# Mutating an antibody Fv against a bacterial DUF3224 domain-containing protein

The starting design was an antibody Fv modelled against the strands and adjoining loops of a bacterial DUF3224 domain-containing protein. All structures and binding effects here were model predictions, and experiments might show something different.

Target sequence: MEASKGTWGGEHIGLEVTEAGGRVEYDCAHGTIDQTIRTDAGGGFRLRGTHVRERGGPVRKGEPEERHPAVYEGRIEGDTMTLTVRESDTGQPVGTFALTFGRQPRVMKCR

Starting Fv: VH: DVQLQESGPSLVKPSQTLSLTCSVTGDSIPNPDWSWIRKFPGNRLEYMGYVNFSGSAFYNPSLKSRISITRDTSKNQYYLDLNSVTTEDTATYYCANGFLPYWGQGTLVTVSA VL: DIVLTQSPATLSVTPGNSVSLSCRASQSVGKYLHWYQQKSHESPRLLIKAASTRVSGIPSRFSGSGSGTDFTLSINSVETEDFGMYFCQQDLGINFTFGGGTKLEIK

A model of the two together, with the target as the first chain:
């Protein structure tokens, strides 16, 4: 079963689901889900992508983005999603988020 | 360093529930996934499932109707319940950190009448 | 399930020589393949994560390569403490799987 395409919103997070995966926005980060969001019979998923930590303030010329491989885990029940995100190279948790299909994201970018 | 120790019965009768505990100790306890893996006679390893840092569990589909992985974060303990066991469930059971440099010592569980 | 096929099943080597261990996946796992060592009476130890990234504290004689379906663990100048079982494992999705293992033994 594929996740509904379009906007999923929550506190401090927005997810735009596409046929190829998704784009994720946070207050101080962004990321991608690089696989189609398909769930198992229980609504669970575990997918690969990226997580990019953003710096506050202006971006200086020549400074690389802090990009990490990431794991996106969760469960979809109806129009709701629980999403857990971590960097797979460092093991650092990004967070656990609740999203609703069609809800406007509540994100305040740090820049 | 993180240390993991499995505990529970070494002998379980067929049709019963196998219940194991993983106790986690150390100066720096990571906040990631906690997994259960088993090794059958003949050196075959099987990943059973895990509970992630938010408390959600994910299971091997071959075990889905029989397995439960839960946690008590106040005790730093992680639990495996495997229902309706048969002699084919005889194995050495390991708990492991989701970052996977940390495994327990393993505990042999024999399922026998 | 993604089946991981390891070959050879047993590999006999004289200490000081180099070896390569093979792991083949039934479908692409990208780079999400990991290598473990298990010595007698010990728990598995992670050596290589994500096909080629050596875990901190693992000797440089261990290296990994490959992506997709074909993966290799190389041990340059095998030492006596290297004998034991070696397993590959994939974690692309929810259903993680292990290979059948390769036994590395003294010739």
């Amino acid at each position: 079963m594929e996740a509904s395409k379009g906007t999923w919103g929550g506190e401090h997070i927005g997810l735009e689901v596409t046929e190829a995966g998704g784009r994720v926005e946070y207050d101080c980060a962004h990321g991608t889900i690089d696989q189609t969001i398909r769930t198992d019979a229980g609504g669970g998923f575990r997918l690969r992508g990226t997580h990019v930590r953003e710096r506050g303030g202006p971006v200086r010329k020549g400074e690389p983005e802090e990009r990490h491989p990431a794991v996106y885990e969760g469960r979809i029940e109806g129009d709701t999603m629980t999403l857990t995100v971590r960097e797979s190279d460092t093991g650092q948790p990004v967070g656990t988020f609740a999203l609703t299909f069609g809800r406007q994201p509540r994100v305040m970018k740090c820049r | 360093d993180v240390q993991l120790q499995e505990s529970g019965p070494s002998l379980v009768k067929p049709s019963q529930t196998l219940s194991l505990t993983c106790s986690v100790t150390g100066d720096s306890i990571p906040n990631p996934d906690w997994s259960w893996i088993r090794k059958f006679p003949g050196n075959r390893l099987e990943y059973m499932g895990y509970v992630n840092f938010s408390g959600s569990a994910f299971y091997n589909p071959s075990l889905k109707s029989r397995i439960s992985i839960t946690r008590d974060t106040s005790k730093n303990q992680y639990y495996l319940d495997l229902n309706s066991v048969t002699t084919e469930d005889t194995a050495t059971y390991y708990c492991a950190n989701g970052f996977l440099p940390y495994w327990g010592q393993g505990t042999l569980v024999t399922v026998s009448a | 399930d993604i089946v991981l096929t390891q070959s050879p099943a047993t590999l006999s080597v004289t200490p000081g020589n180099s070896v390569s261990l093979s792991c083949r996946a039934s479908q692409s796992v990208g780079k999400y393949l990991h290598w473990y060592q298990q010595k007698s009476h010990e728990s598995p130890r992670l050596l290589i994560k994500a096909a080629s990234t050596r875990v901190s504290g693992i000797p440089s004689r261990f290296s990994g390569s490959g992506s997709g379906t074909d993966f290799t663990l190389s041990i340059n100048s095998v030492e006596t403490e290297d004998f034991g079982m070696y397993f590959c494992q994939q974690d692309l999705g929810i259903n993680f799987t292990f290979g059948g293992g390769t036994k590395l033994e003294i010739k």

Residues were numbered sequentially along each chain, not by an antibody scheme. In CDR-H2, heavy-chain Tyr50 and Asn52 hydrogen-bonded to target Glu73, while heavy-chain Phe53 lay across target Thr84, Arg86, Pro93 and Gly95. Heavy-chain Asp33, in CDR-H1, formed a salt bridge with target Arg86. Light-chain Asp91, in CDR-L3, paired with target Arg46 and Arg48, and light-chain Tyr32, in CDR-L1, rested against the latter.

## Heavy-chain p.Phe53Leu and p.Phe58Thr

Together, p.Phe53Leu and p.Phe58Thr sharply reduced predicted target engagement relative to the starting design, which remained the current lead. They removed CDR-H2 rings from the target's Thr84 patch and Glu73, respectively. Lost packing was a plausible cause, but the variant could not be placed reliably.

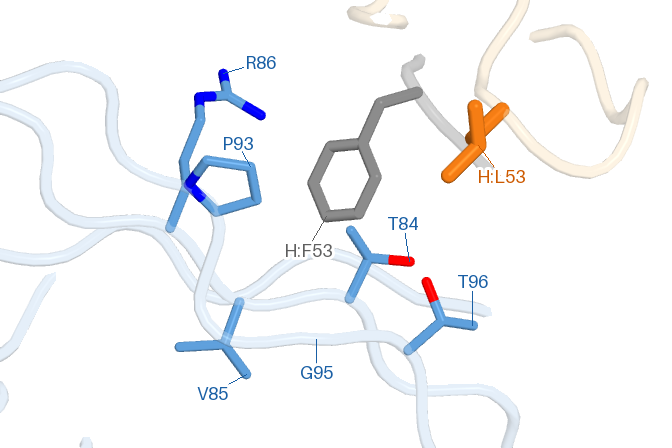
Heavy-chain p.Phe53Leu is overlaid on the earlier pose, with the old side chain gray, the new one orange, and target residues including Thr84, Arg86 and Pro93 blue. These views use one predicted model apiece and draw its polar contacts as dashes; the discussion ignores those that don't recur across predictions.

## Heavy-chain p.Ser54Ala and p.Ala57Thr

The predicted effect of p.Ser54Ala with p.Ala57Thr was favorable, and both entered the current lead. Heavy-chain Ser54 had hydrogen-bonded to target Thr84 and leaned on Thr96, whereas alanine only grazed them. Heavy-chain position 57 kept its backbone hydrogen bond to target Arg75. These contacts did not explain the gain.

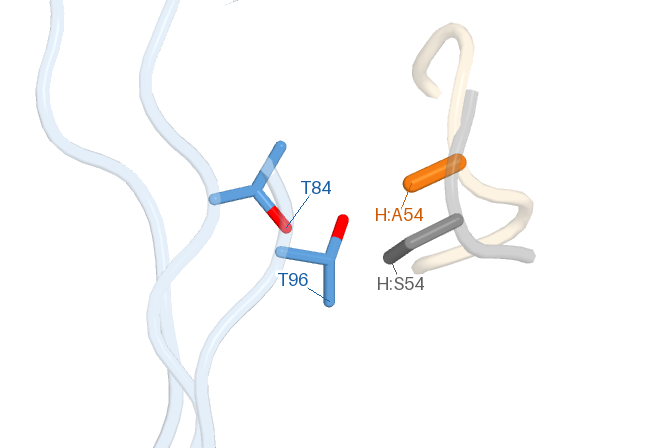
Heavy-chain p.Ser54Ala appears beside target Thr84 and Thr96.

## Heavy-chain p.Tyr50Gly

With p.Tyr50Gly, the modelled complex seemed far more loosely bound. In the current lead, the tyrosine hydrogen-bonded to target Arg46 and Glu73 and packed against the latter. Glycine made no lasting contact, and heavy-chain Thr57 lost its bond to target Arg75, suggesting that the ring also helped position the loop.

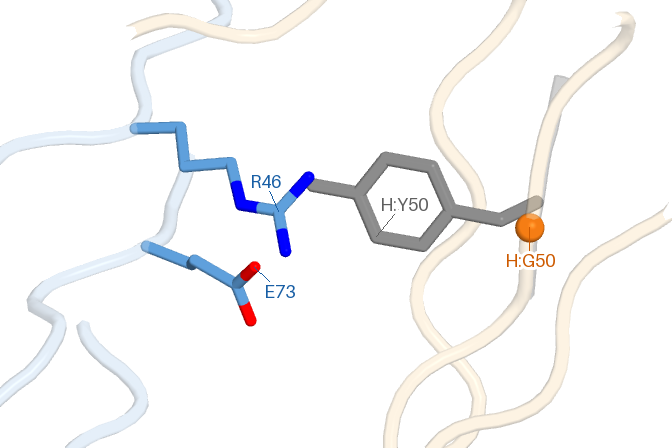
Heavy-chain p.Tyr50Gly is shown with target Arg46 and Glu73.

## Heavy-chain p.Tyr50Asn

The p.Tyr50Asn design was predicted to be a much worse binder and gave no dependable pose. Asparagine can form hydrogen bonds, but it probably lacked the reach and flat surface that tyrosine offered target Glu73.

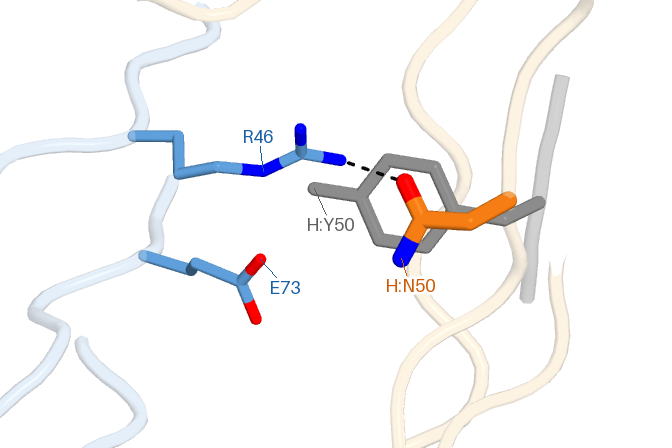
Heavy-chain p.Tyr50Asn is shown with target Arg46 and Glu73.

## Heavy-chain p.Phe53Trp

The p.Phe53Trp mutation improved predicted engagement relative to the current lead and was carried forward. Phenylalanine had covered target Thr84, Arg86 and Pro93 in that lead; tryptophan also reached Gly95, and heavy-chain Ala54 settled against target Thr84. The larger ring probably fitted this patch more fully, since glycine leaves backbone exposed for a flat group to lie on.

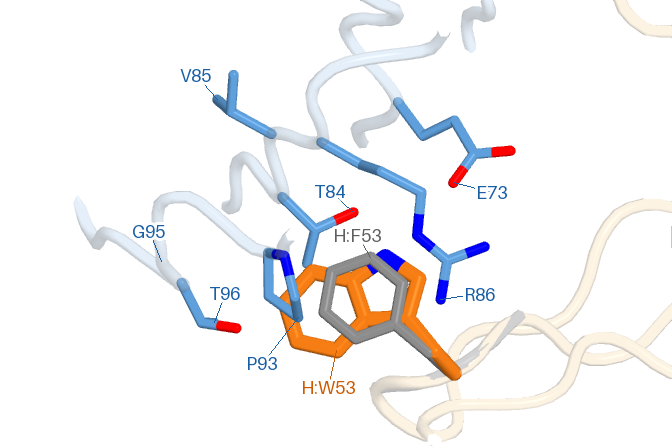
Heavy-chain p.Phe53Trp appears among target Thr84, Arg86, Pro93 and Gly95.

## Heavy-chain p.Asn52Glu and p.Trp53Tyr

The computed effect of p.Asn52Glu with p.Trp53Tyr was strongly unfavorable. The asparagine had hydrogen-bonded to target Glu73 and Thr84. The antibody now adopted a different pose, with its glutamate near the similarly charged target Asp34 and its tyrosine keeping none of tryptophan's contacts. Repulsion from target Glu73 may have contributed to the move.

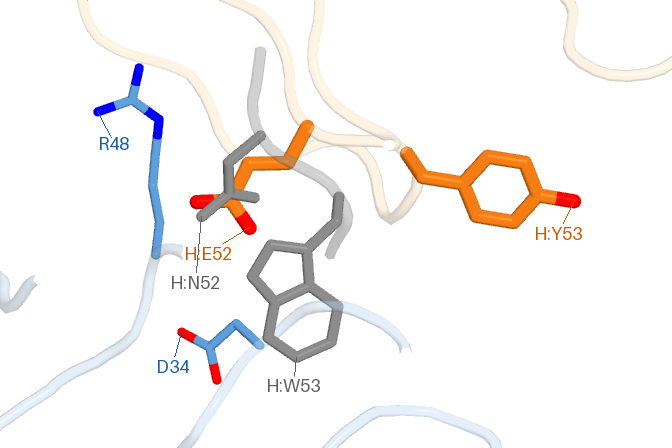
Heavy-chain p.Asn52Glu and p.Trp53Tyr appear near target Asp34 and Arg48, with the old binder overlaid on the new pose.

## Heavy-chain p.Tyr50Pro and light-chain p.Leu92Ser

With p.Tyr50Pro and p.Leu92Ser, the predicted complex seemed much looser, and its geometry was uncertain. The leucine had only brushed target Gln35, Arg46 and Arg48, whereas the tyrosine had bonded to target Glu73. Given the earlier tyrosine replacements, proline was the likelier cause, although this pair did not isolate it.

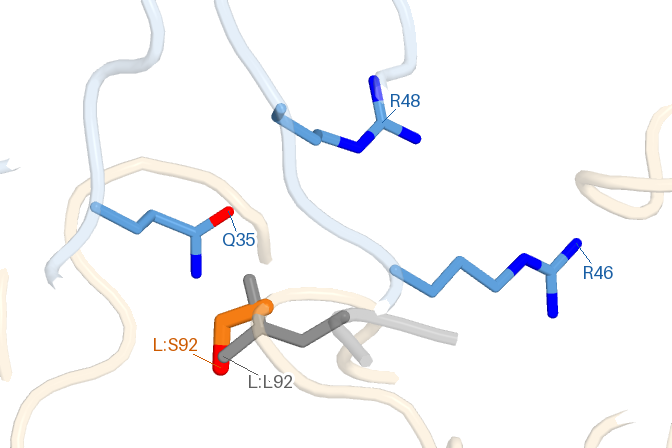
Light-chain p.Leu92Ser is shown with target Gln35, Arg46 and Arg48.

## Light-chain p.Asp91Phe and p.Phe96Trp

The design combining p.Asp91Phe and p.Phe96Trp was predicted to bind worse than the current lead. Light-chain position 91 kept its backbone hydrogen bonds to target Arg46 and Arg48 but lost the salt bridges, which need a charged side chain. Light-chain Phe96 had packed against target Arg46; tryptophan hardly met it, and light-chain Gly93 lost its bond there. The missing charge probably contributed.

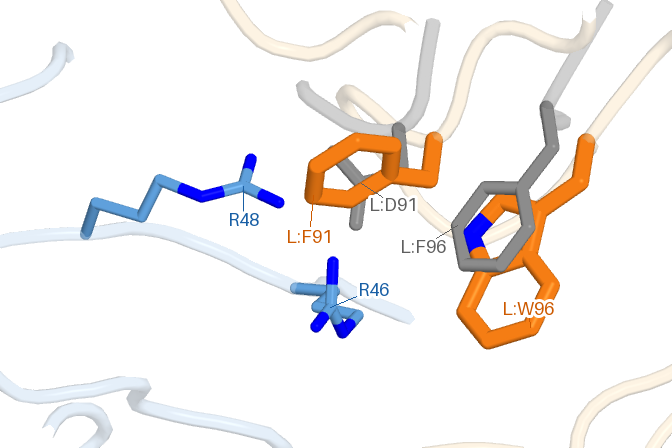
Light-chain p.Asp91Phe and p.Phe96Trp appear beside target Arg46 and Arg48.

## Heavy-chain p.Phe58Leu and p.Phe99Leu

Pairing p.Phe58Leu with p.Phe99Leu greatly reduced computed engagement, and no trustworthy pose emerged. Heavy-chain Phe58 had rested on target Glu73, while heavy-chain Phe99, in CDR-H3, had no stable target contact. Either ring might also have supported the antibody's own loops.

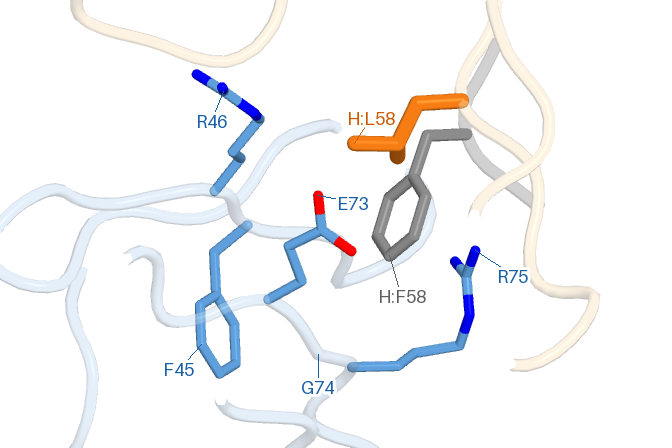
Heavy-chain p.Phe58Leu is shown near target Glu73, Gly74 and Arg75.

## Light-chain p.Asp91Glu and p.Phe96Leu

The predicted effect of p.Asp91Glu with p.Phe96Leu was roughly neutral, so the current lead stood. Glutamate preserved aspartate's salt bridges and backbone bonds to target Arg46 and Arg48 and added packing against Arg46. Leucine gave up phenylalanine's contact with that arginine, and light-chain Gly93 lost its bond to it. Gains and losses may have cancelled.

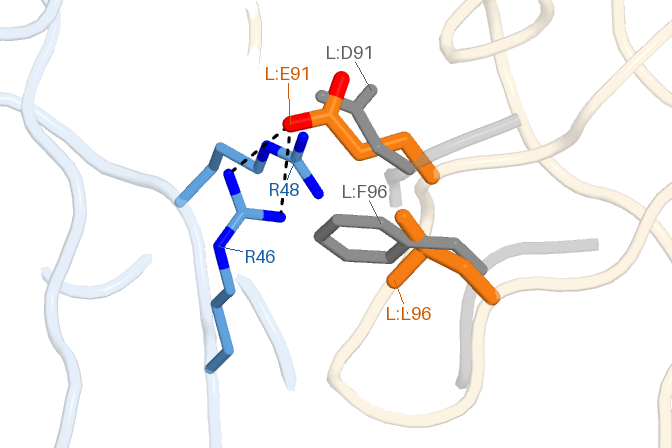
Light-chain p.Asp91Glu and p.Phe96Leu appear beside target Arg46 and Arg48.

## Heavy-chain p.Trp53Glu

With p.Trp53Glu, the modelled complex seemed far less tightly bound. Glutamate still touched target Thr84 and gained a hydrogen bond to Thr96, but left Arg86, Pro93 and Gly95. Heavy-chain Asn31 and Asn52 also lost contacts. Despite the nearby target arginine, this site apparently suited a broad ring better than a negative charge.

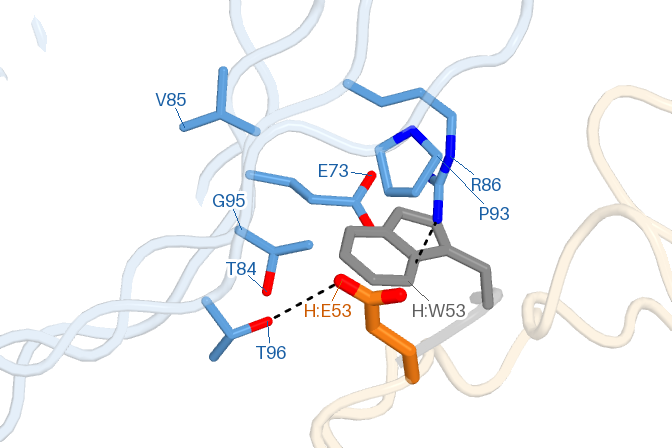
Heavy-chain p.Trp53Glu appears among target Thr84, Arg86, Pro93 and Thr96.

## Light-chain p.Tyr32Gln and p.Leu92Gln

The design carrying p.Tyr32Gln and p.Leu92Gln was a much worse predicted binder. Light-chain Gln32 lay against target Arg48 as tyrosine had, and light-chain Gln92 turned a glancing contact with it into a hydrogen bond. However, light-chain Asp91 lost its salt bridge to target Arg46, which may have outweighed the new bond.

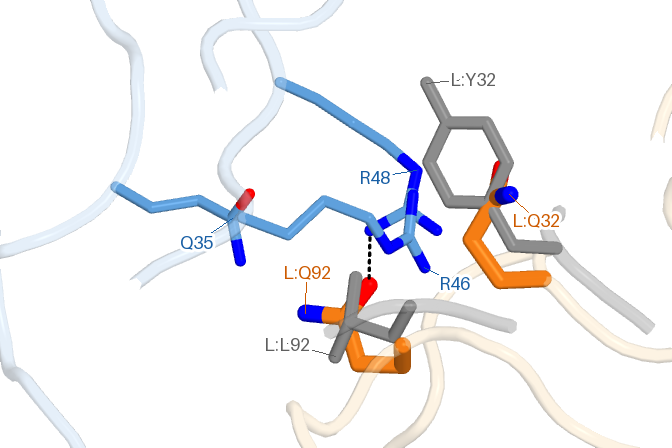
Light-chain p.Tyr32Gln and p.Leu92Gln are shown with target Gln35, Arg46 and Arg48.

## Heavy-chain p.Asp33Asn and light-chain p.Gly93Ala

Under p.Asp33Asn and p.Gly93Ala, predicted engagement fell far below that of the current lead. The first removed the charge paired with target Arg86; the second added a methyl group where the backbone bonded to target Arg46. Without a reliable pose, either remained a possible cause.

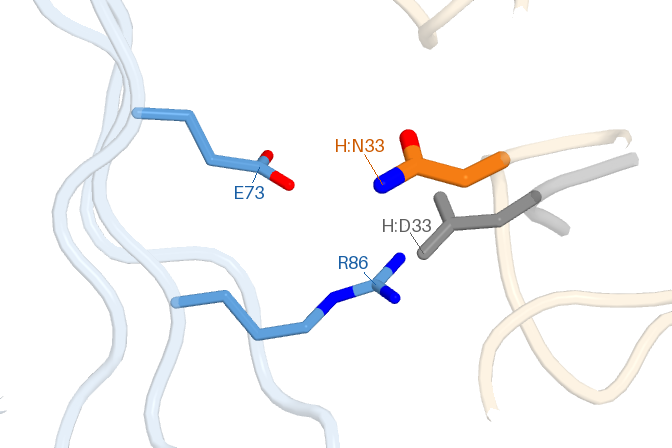
Heavy-chain p.Asp33Asn is overlaid on the earlier pose beside target Glu73 and Arg86.

## Heavy-chain p.Phe99His and light-chain p.Gly93Val

The computed effect of p.Phe99His with p.Gly93Val was also strongly unfavorable, and the placement was unresolved. The phenylalanine had made no persistent contact, while the glycine's backbone had bonded to target Arg46. Branched valine may have distorted CDR-L3, though histidine could not be ruled out.

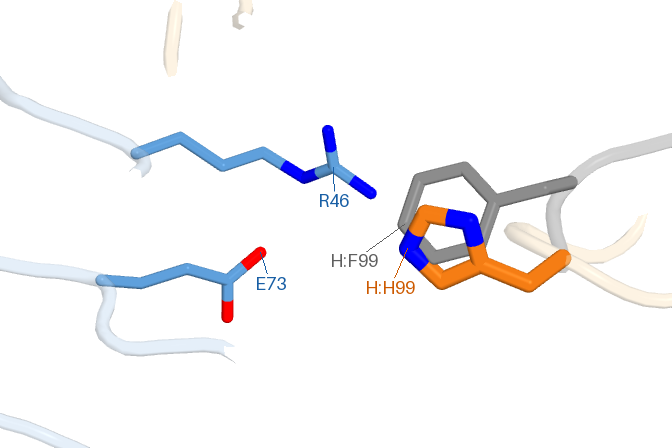
Heavy-chain p.Phe99His is overlaid on the earlier pose near target Arg46 and Glu73.

## Heavy-chain p.Ser56Tyr and light-chain p.Leu92Trp

With p.Ser56Tyr and p.Leu92Trp, the predicted complex seemed much more loosely bound. Both sites had been marginal contacts; now tyrosine packed against target Thr84, and tryptophan against target Gln35 and Arg48. Yet heavy-chain Thr57 lost its bond to target Arg75, and light-chain Asp91 its salt bridge to target Arg46. The added bulk may have displaced more valuable interactions.

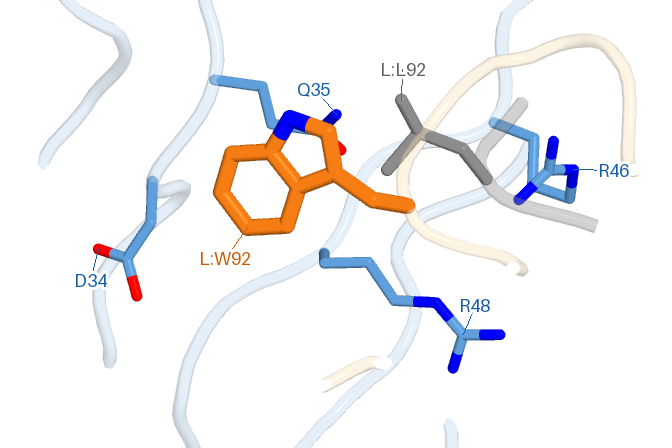
Light-chain p.Leu92Trp appears with target Asp34, Gln35, Arg46 and Arg48.

## Heavy-chain p.Ser56Leu and light-chain p.Asp91Glu

The design joining p.Ser56Leu and p.Asp91Glu was predicted to be a better binder and became the current lead. Where serine had skimmed target Thr84, leucine covered Gly74, Thr82 and Thr84, and heavy-chain Phe58 gained contact with target Gly74. Glutamate again kept the salt bridges and added packing on target Arg46. Extra packing with charge pairing intact probably helped, but neither mutation was tested alone.

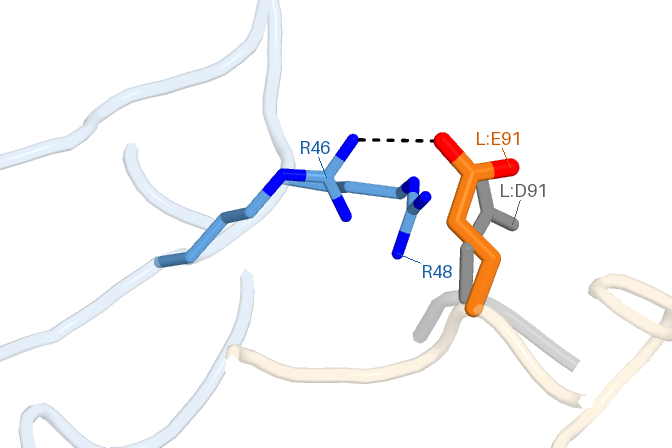
Light-chain p.Asp91Glu is shown with target Arg46 and Arg48.

## Heavy-chain p.Leu56Asp and light-chain p.Tyr32Phe

Combining p.Leu56Asp with p.Tyr32Phe greatly reduced predicted engagement and left no convincing pose. Aspartate introduced charge where leucine had packed, near the acidic target Glu73, while phenylalanine removed the hydroxyl from the ring beside target Arg48. Either change could have been costly.

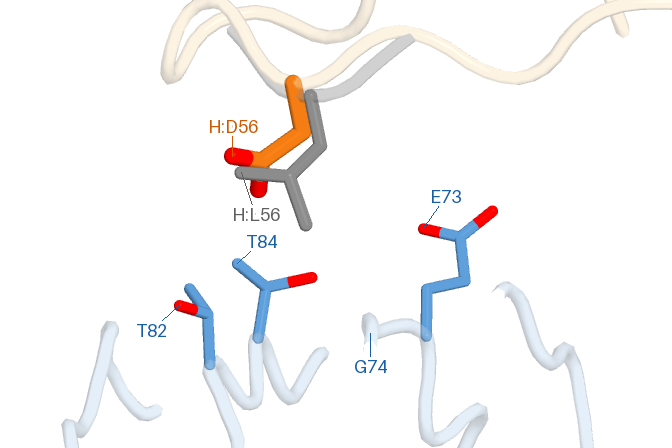
Heavy-chain p.Leu56Asp is overlaid on the earlier pose with target Glu73, Gly74, Thr82 and Thr84.

## Heavy-chain p.Trp53Leu and light-chain p.Tyr32Phe

The predicted effect of p.Trp53Leu with p.Tyr32Phe was heavily unfavorable. Tryptophan had spanned target Thr84, Val85, Arg86, Pro93 and Gly95; leucine reached only Thr84, and heavy-chain Asn31 and Asn52 again lost contacts. Light-chain Phe32 still met target Arg48, so the contacts pointed toward the leucine without clearing the phenylalanine.

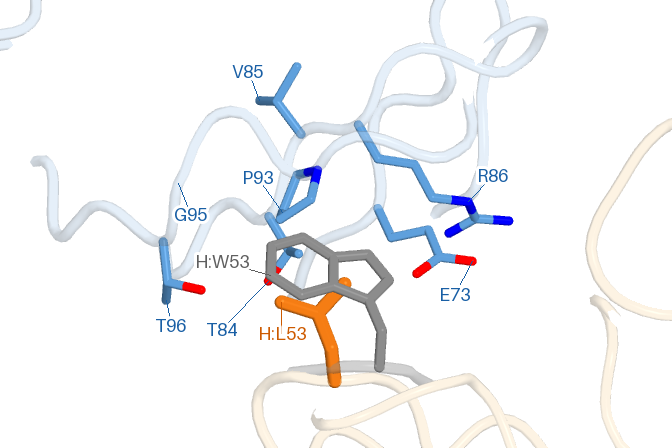
Heavy-chain p.Trp53Leu appears among target Thr84, Val85, Arg86, Pro93 and Gly95.

## The resulting antibody

The best design carried heavy-chain p.Phe53Trp, p.Ser54Ala, p.Ser56Leu and p.Ala57Thr with light-chain p.Asp91Glu. It was predicted to bind far better than the start, and its interface was modelled with confidence.

Final Fv: VH: DVQLQESGPSLVKPSQTLSLTCSVTGDSIPNPDWSWIRKFPGNRLEYMGYVNWAGLTFYNPSLKSRISITRDTSKNQYYLDLNSVTTEDTATYYCANGFLPYWGQGTLVTVSA VL: DIVLTQSPATLSVTPGNSVSLSCRASQSVGKYLHWYQQKSHESPRLLIKAASTRVSGIPSRFSGSGSGTDFTLSINSVETEDFGMYFCQQELGINFTFGGGTKLEIK

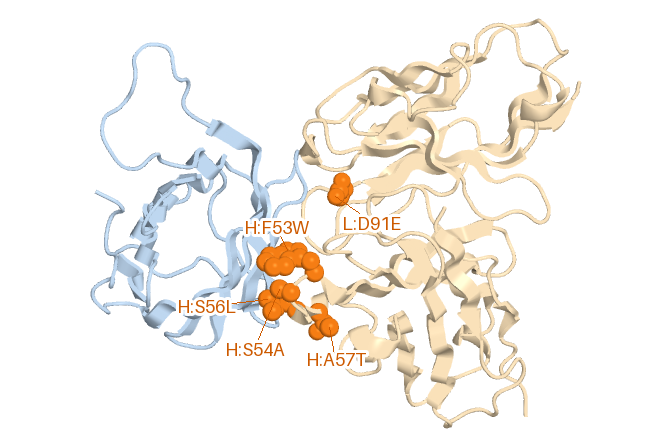
The whole final complex shows the target in pale blue, the binder in pale orange and the mutated side chains as orange spheres.

## What this target wanted from a binder

In the heavy chain, the predictions favored a broad aromatic at position 53, with tryptophan the best tried, over the target patch around Thr84, Arg86 and Pro93. They supported keeping heavy-chain Tyr50 as a hydrogen-bonding ring at target Glu73. Paired mutations gave less direct support to neutral, polar Asn52, aromatic Phe58 and acidic Asp33 in that chain, along with small Ala54, hydrophobic Leu56 and Thr57.

In the light chain, the predictions favored an acid at position 91 that bridged both target Arg46 and Arg48, with light-chain Tyr32 and Gly93 left in place. They argued against shrinking the interface aromatics, placing acids at heavy-chain positions 52, 53 or 56, and gaining contacts at light-chain position 92 while losing the salt bridge to target Arg46.